The target was the bacterial biotin carboxyl carrier protein of acetyl-CoA carboxylase.

Target sequence: MSTTHDVTSPLPGTFYRAESPSSPPFVEVGASVSVGDTVGLVEVMKMFNPVTAEVAGTVVEICVESEDTVDAGDVLMRVEEG

Starting nanobody, numbered sequentially along the chain: QVQLVESGGGLVQPGGSLRLSCAASGFTSSNVLFAWFRQAPGKEREGVSWLWTGGGTTTYVDSVKDRFTISRHNANNTVYLQMNMLKPEDTAIYYCAAAEYDPNKRGEPGEEYWGQGTQVTVSS

The two are predicted to dock like this:
Amino acid sequence: MSTTHDVTSPLPGTFYRAESPSSPPFVEVGASVSVGDTVGLVEVMKMFNPVTAEVAGTVVEICVESEDTVDAGDVLMRVEEG
Amino acid sequence: QVQLVESGGGLVQPGGSLRLSCAASGFTSSNVLFAWFRQAPGKEREGVSWLWTGGGTTTYVDSVKDRFTISRHNANNTVYLQMNMLKPEDTAIYYCAAAEYDPNKRGEPGEEYWGQGTQVTVSS
Repeated sequence: MSTTHDVTSPLPGTFYRAESPSSPPFVEVGASVSVGDTVGLVEVMKMFNPVTAEVAGTVVEICVESEDTVDAGDVLMRVEEG
Repeated sequence: QVQLVESGGGLVQPGGSLRLSCAASGFTSSNVLFAWFRQAPGKEREGVSWLWTGGGTTTYVDSVKDRFTISRHNANNTVYLQMNMLKPEDTAIYYCAAAEYDPNKRGEPGEEYWGQGTQVTVSS
């Protein structure tokens, strides 16, 4: 429970925390995630690309908000492994 | 003026291979997101693969993962899509696309450009 992993954007684009404006966020701080869970979306070139968890753990920080423009490699959130 | 010109499409049997090329010119920035999209009859256009020149990151839609490879030749700014183990479901018009990013305007959306498309038909 001592390892924190950055979830980063693989591409530049627009970040979204939810599938739609009327949907709840994929995750909130304190949420448990499993490998492969969708935790956000990055929209680029009119396509929404899912951002997935690469480790299982607990979301401890969300670093960006919906509609923020992100660059490739930007940290979107942090997950504490375990 | 940015131009993207696709080539390499054609008719191929299932299990076959094709390599698509996208000759790209006119960019004023080295920060470009290249992409291949495809549109099958009666379906929405879907992304296939992306290549970010700024760090070399590549991404693929799951249905083509391990079968398709996107690559780029820096010297002539040509982007390729190597398509192996082709299936009838891969039949579509394939489009080269790009988003050009200004390195002095971090966090801004890229300027988008699209090619006219090249037909790929996978049929027995």

All structures and outcomes here were computed rather than measured, with each effect resting on a prediction model's score for the interface.

The first candidate, T57Y in CDR2, was superior to the starting design by the score. Threonine had touched only the target's P10, whereas tyrosine lay against both P10 and L11, and the binder's W52 picked up L11 as well. The ring probably covered this nonpolar loop more fully, and the edit was kept.

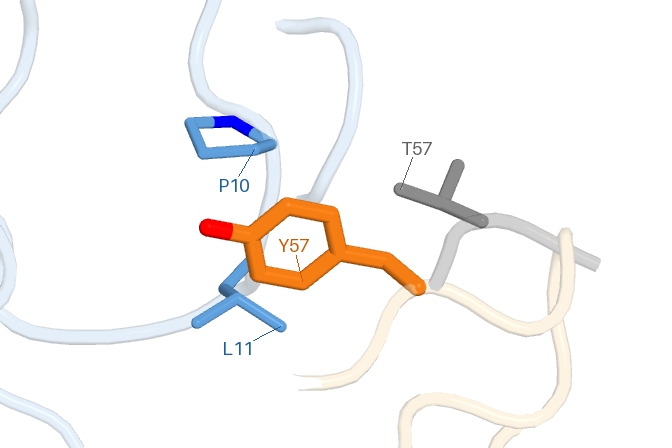
T57Y beside the target's P10 and L11, with the old side chain gray, the new one orange and target residues blue. Each close-up shows one of several predicted models, with close polar atoms joined by dashes; some don't hold up in repeat predictions, and the text doesn't count them.

L33N+Y57N was far inferior to the best design so far. L33, in CDR1, had rested on the target's V44 and M45, and Y57 on its P10 and L11. The model could not place this candidate reliably, so its contacts were unknown, but small polar amides would be poor partners for either greasy patch.

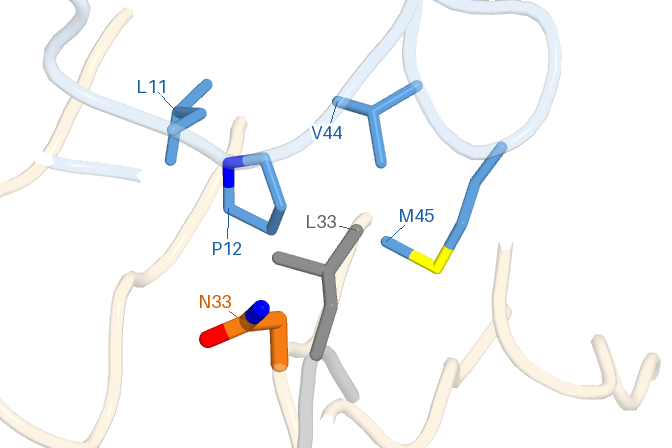
L33N with the target's L11, P12, V44 and M45.

T59L+Y101H came out inferior, also without a dependable binding mode. T59, in CDR2, had only grazed the target's N49, while Y101, in CDR3, had leaned on its P12. A smaller, more polar histidine may have suited the proline less well, though the leucine could also have been responsible.

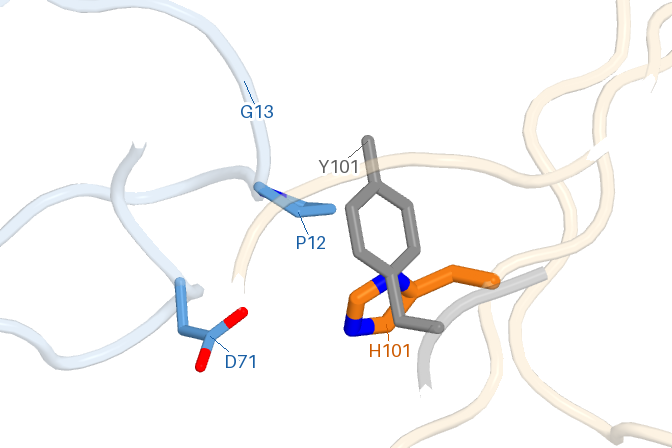
Y101H with the target's P12, G13 and D71.

The score was essentially unchanged by Y57F+G107D, which was not adopted. Phenylalanine held on to the target's L11 but let go of P10. In CDR3, G107 had made a backbone hydrogen bond to the target's D71; aspartate instead put a negative charge near D71 and D74, and the binder's R106 stopped packing against D71. These apparently unfavorable changes did not explain the level result.

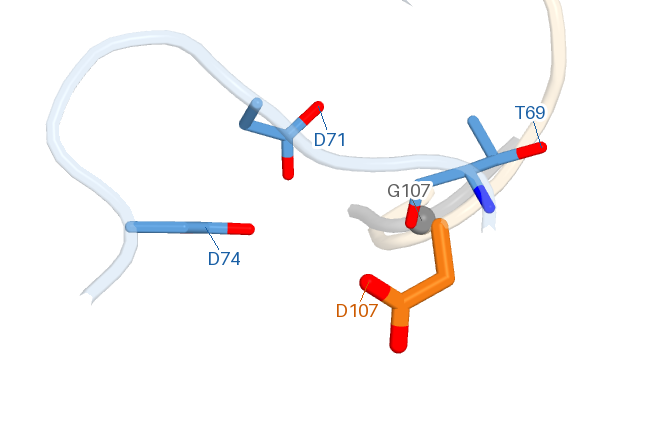
G107D with the target's T69, D71 and D74.

Y57R+E112V was inferior by the score. It exchanged the ring on the target's P10 and L11 for a flexible, charged chain, and shortened the CDR3 side chain that had touched the target's M45. No trustworthy complex emerged, and the two effects could not be separated.

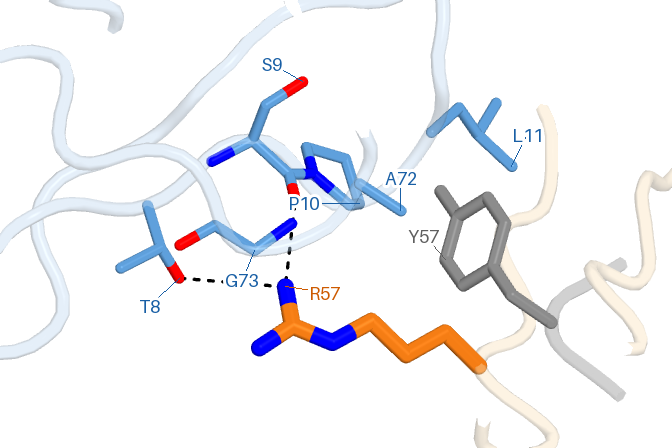
Y57R with target residues including P10, L11 and A72.

A99F, a single edit in CDR3, also proved inferior. Alanine already touched the target's M45, and phenylalanine found no further partner, while the binder's framework residue F37 lost contact with the target's K46. I would infer that there was little room for a ring here.

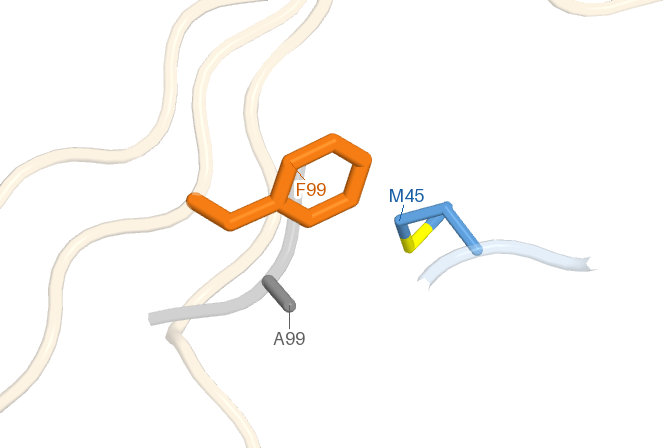
A99F beside the target's M45.

With W52V in CDR2, the candidate was inferior to the best design so far and could not be positioned with confidence. The tryptophan had spanned the target's L11, P12 and A72. Valine is hydrophobic too, so the loss probably reflected the need for a broad side chain to bridge those residues.

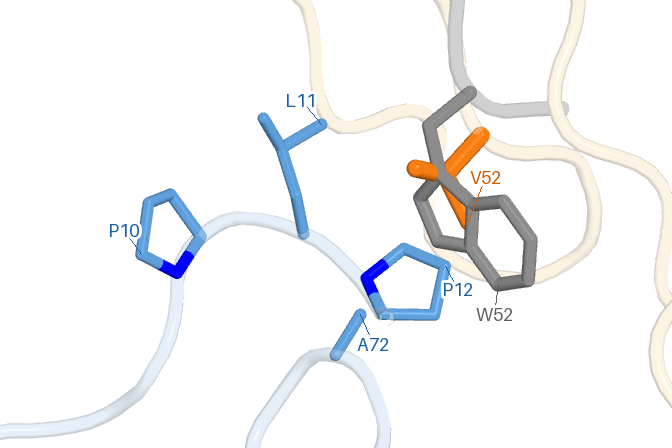
W52V with the target's P10, L11, P12 and A72.

L33R+R106T was far inferior, and its placement was uncertain. It introduced a charge where leucine had met the target's V44 and M45, and removed the arginine that formed salt bridges with the target's D71 and D74. Either edit could have been costly, since each upset a good chemical match.

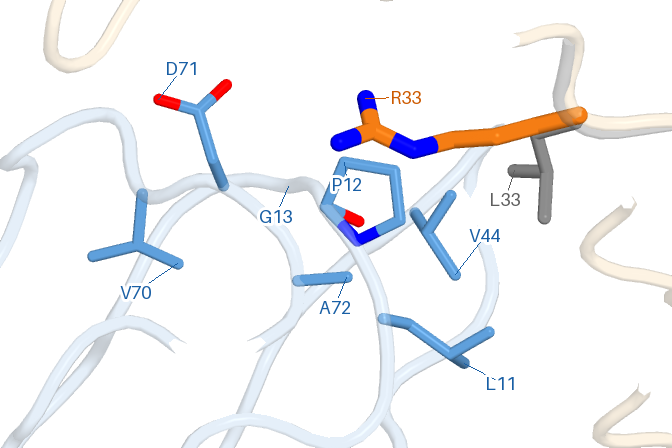
L33R, laid onto the earlier design's pose, with target residues including L11, P12 and V44.

W50I+Y101F was superior by the score and became the best design so far. In CDR2, isoleucine contacted the target's M47 as tryptophan had, and in CDR3 phenylalanine stayed on the target's P12. The binder's F37 lost its contact with the target's K46. No new contact accounted for the gain, though smaller, wholly nonpolar side chains may have fitted more comfortably.

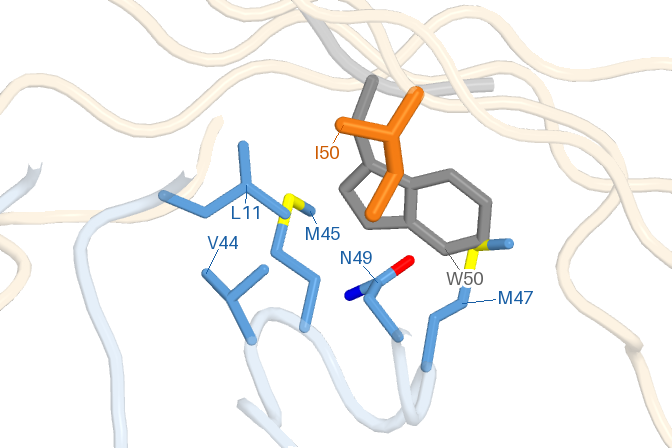
W50I with the target's L11, V44, M45, M47 and N49.

L33V+T59W was superior in turn, and both edits were carried forward. Valine retained the target's V44 and M45 and added P12. Where threonine had scarcely reached the target's N49, tryptophan lay against its M47. The binder's A35 now touched M45, and its Y57 both packed against and hydrogen-bonded to N49. Together the edits seemed to seat the binder more closely over a wider surface.

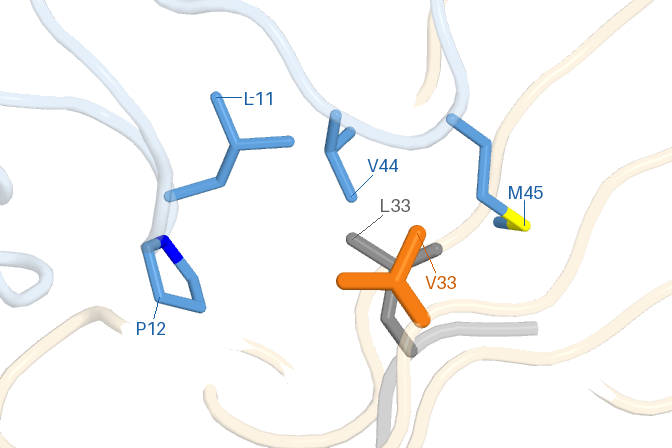
L33V with the target's L11, P12, V44 and M45.

The score judged R106K+E112I superior, making it the best design so far. Like arginine, lysine made a backbone hydrogen bond to the target's T69, lay along D71 and formed a salt bridge with D74, but it also reached V70. Isoleucine replaced glutamate against the target's M45, plausibly a better match for methionine. The binder's A35 and A99 lost touch with M45, evidently a tolerable cost.

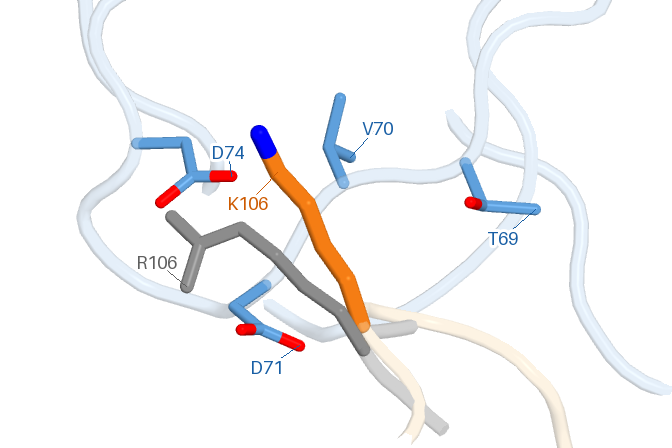
R106K with the target's T69, V70, D71 and D74.

G54P left the score about level and was not kept. Neither glycine nor proline at this CDR2 position made lasting contact with the target. The binder's V33 slipped off the target's P12, but restricting the backbone here brought no clear net change.

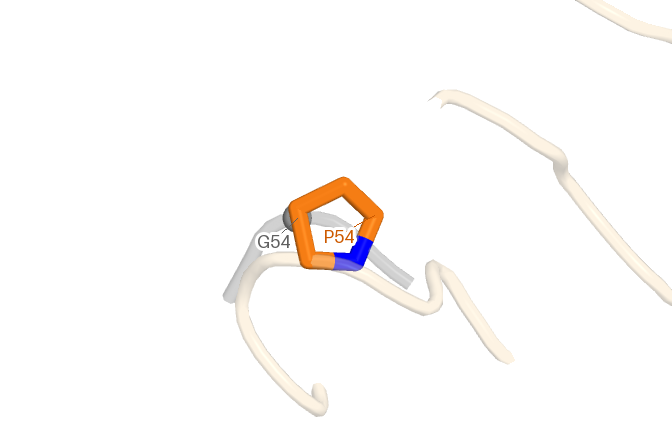
G54P, with no target residue close enough to be drawn.

K105R+E108V, both in CDR3, was likewise comparable to the best design so far and was set aside. Position 105 had no stable partner on the target with either basic residue. Valine at 108 settled against the target's T69, which glutamate had only brushed, but that extra contact yielded no evident benefit.

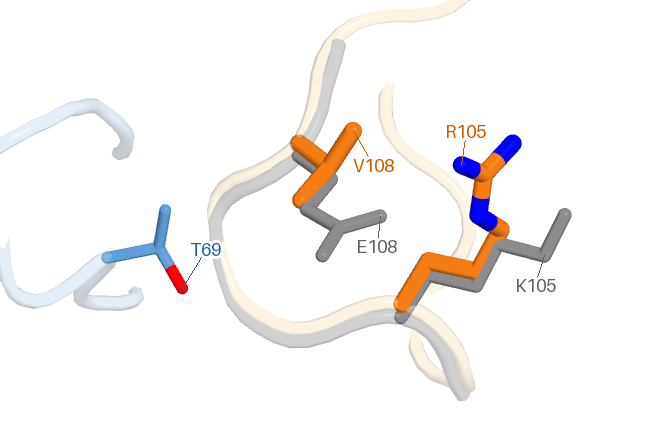
E108V and K105R with the target's T69.

I50F+F101W was inferior by the score. Phenylalanine at 50 reached beyond the target's M47 to L11, V44 and N49, while tryptophan at 101 kept the same partners as before, P12 and V44. The binder's K106 and E108 gained packing on the target's T69, and its V33 lost P12. Broader contact did not help, perhaps because the larger rings crowded the interface.

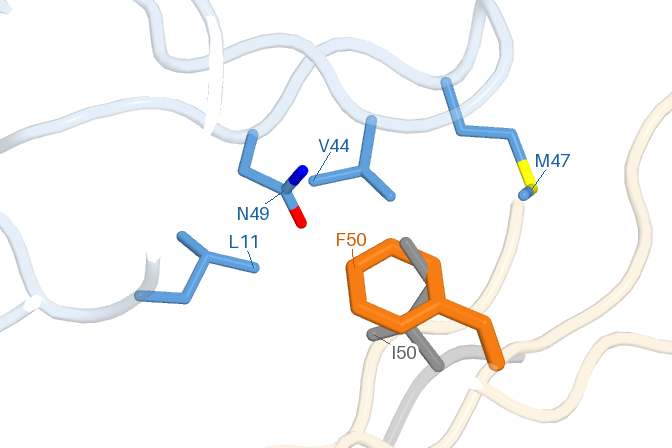
I50F with the target's L11, V44, M47 and N49.

The candidate with V33Y+K106S was far inferior. Tyrosine kept valine's partners, added the target's L11 and hydrogen-bonded to the backbone of P12; the binder's A35 and I50 gained the target's M45 and V44, respectively. Serine, however, only skimmed the target's T69, V70 and D71, giving up lysine's backbone hydrogen bond and its salt bridge to D74. That loss was a likely cause, although the tyrosine may also have been too large.

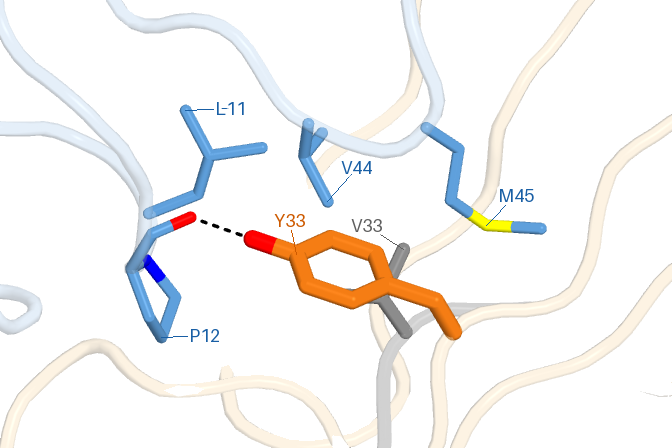
V33Y with the target's L11, P12, V44 and M45.

G107R on its own was inferior, even with acidic target residues nearby. Glycine's backbone hydrogen bond to the target's D71 gave way to packing and a backbone hydrogen bond at T69. The binder's neighboring K106 lost its own bond to T69 and its packing on V70 and D71. Arginine appeared to displace the lysine without forming a salt bridge itself.

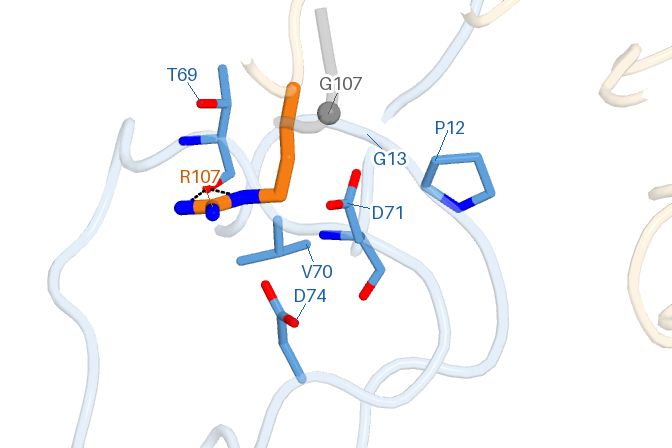
G107R with target residues including T69, V70, D71 and D74.

By the score, W52M+F101L was far inferior to the best design so far. Methionine kept the target's L11 and P12 but missed A72, and leucine kept P12 but missed V44. The binder's K106 traded its hydrogen bond to the target's T69 for packing, while G107 gained a backbone bond to the target's G13. Aliphatic chains probably could not replace the coverage that two rings had provided around P12.

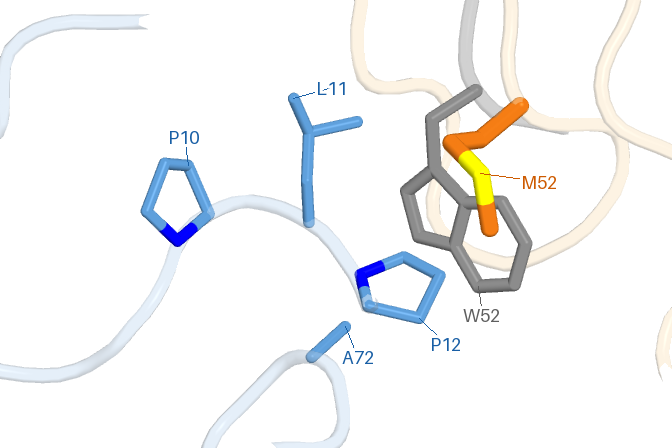
W52M with the target's P10, L11, P12 and A72.

I50W+K106R, which restored two starting residues, was far inferior. Tryptophan added the target's L11 and N49 to M47, and the binder's A35 and A99 regained M45, but its Y57 lost L11. Arginine preserved lysine's hydrogen bond and salt bridge while losing the target's V70. Tryptophan may have competed with Y57 for space, though these modest shifts hardly explained so large a drop.

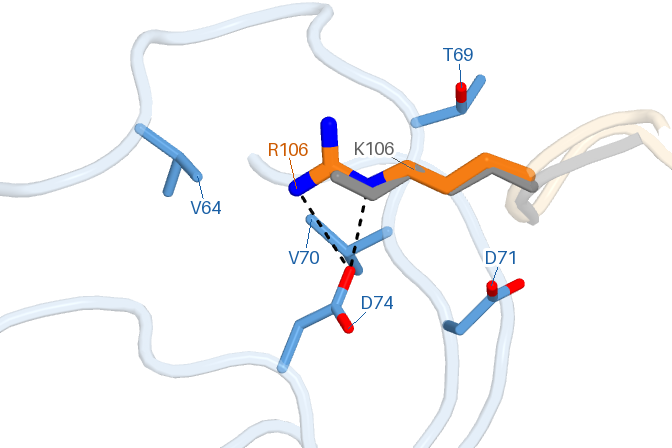
K106R with the target's V64, T69, V70, D71 and D74.

G107Q+I112V turned out inferior. Glutamine leaned on the target's T69 and lacked glycine's backbone bond to D71, and the binder's K106 again lost its bond to T69 and its packing on V70 and D71. Valine still touched the target's M45, now joined by the binder's A35. The resemblance to G107R pointed toward position 107, without clearing the valine.

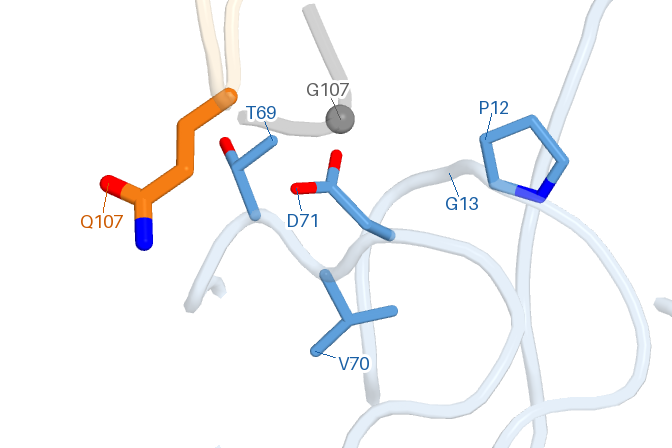
G107Q with target residues including T69, V70 and D71.

The best design overall carried L33V+W50I+T57Y+T59W+Y101F+R106K+E112I. It was far superior to the start by the score, and its interface was predicted with confidence.

Final sequence: QVQLVESGGGLVQPGGSLRLSCAASGFTSSNVVFAWFRQAPGKEREGVSILWTGGGYTWYVDSVKDRFTISRHNANNTVYLQMNMLKPEDTAIYYCAAAEFDPNKKGEPGEIYWGQGTQVTVSS

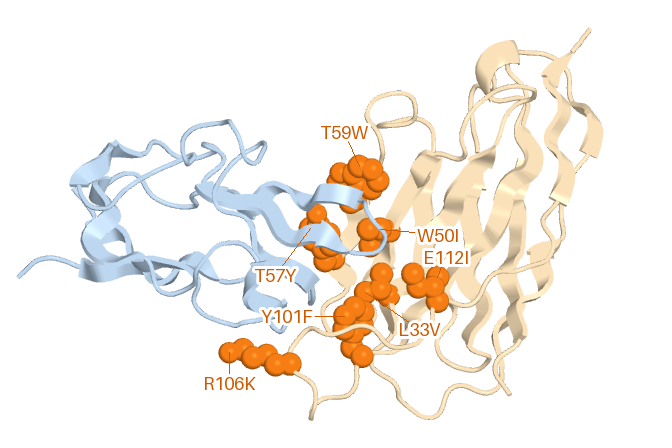
The final complex, with the target pale blue, the binder pale orange and side chains that differ from the start as orange spheres.

For this target, the predictions favored aromatic cover over its P10, L11 and P12 loop, supplied by the binder's W52, Y57 and F101, with W59 extending onto the target's M47 and N49. Against the target's V44, M45 and M47, they favored aliphatic side chains at binder positions 33, 50 and 112, alongside the framework's F37. At the acidic edge, they favored lysine at 106, reaching the target's D74, and glycine at 107, whose backbone bonded to D71. Only the preferences for Y57, W52, A99 and G107 were tested by single edits; most others came from pairs.

The predictions argued against shrinking W52, replacing the rings at 57 or 101 with nonaromatic or more polar side chains, and putting polar or charged residues at 33. They also disfavored rings at 33, 50 or 99, short side chains at 106, and long ones at 107. Extra contacts alone were a poor guide, and were often accompanied by the loss of a neighbor's existing ones.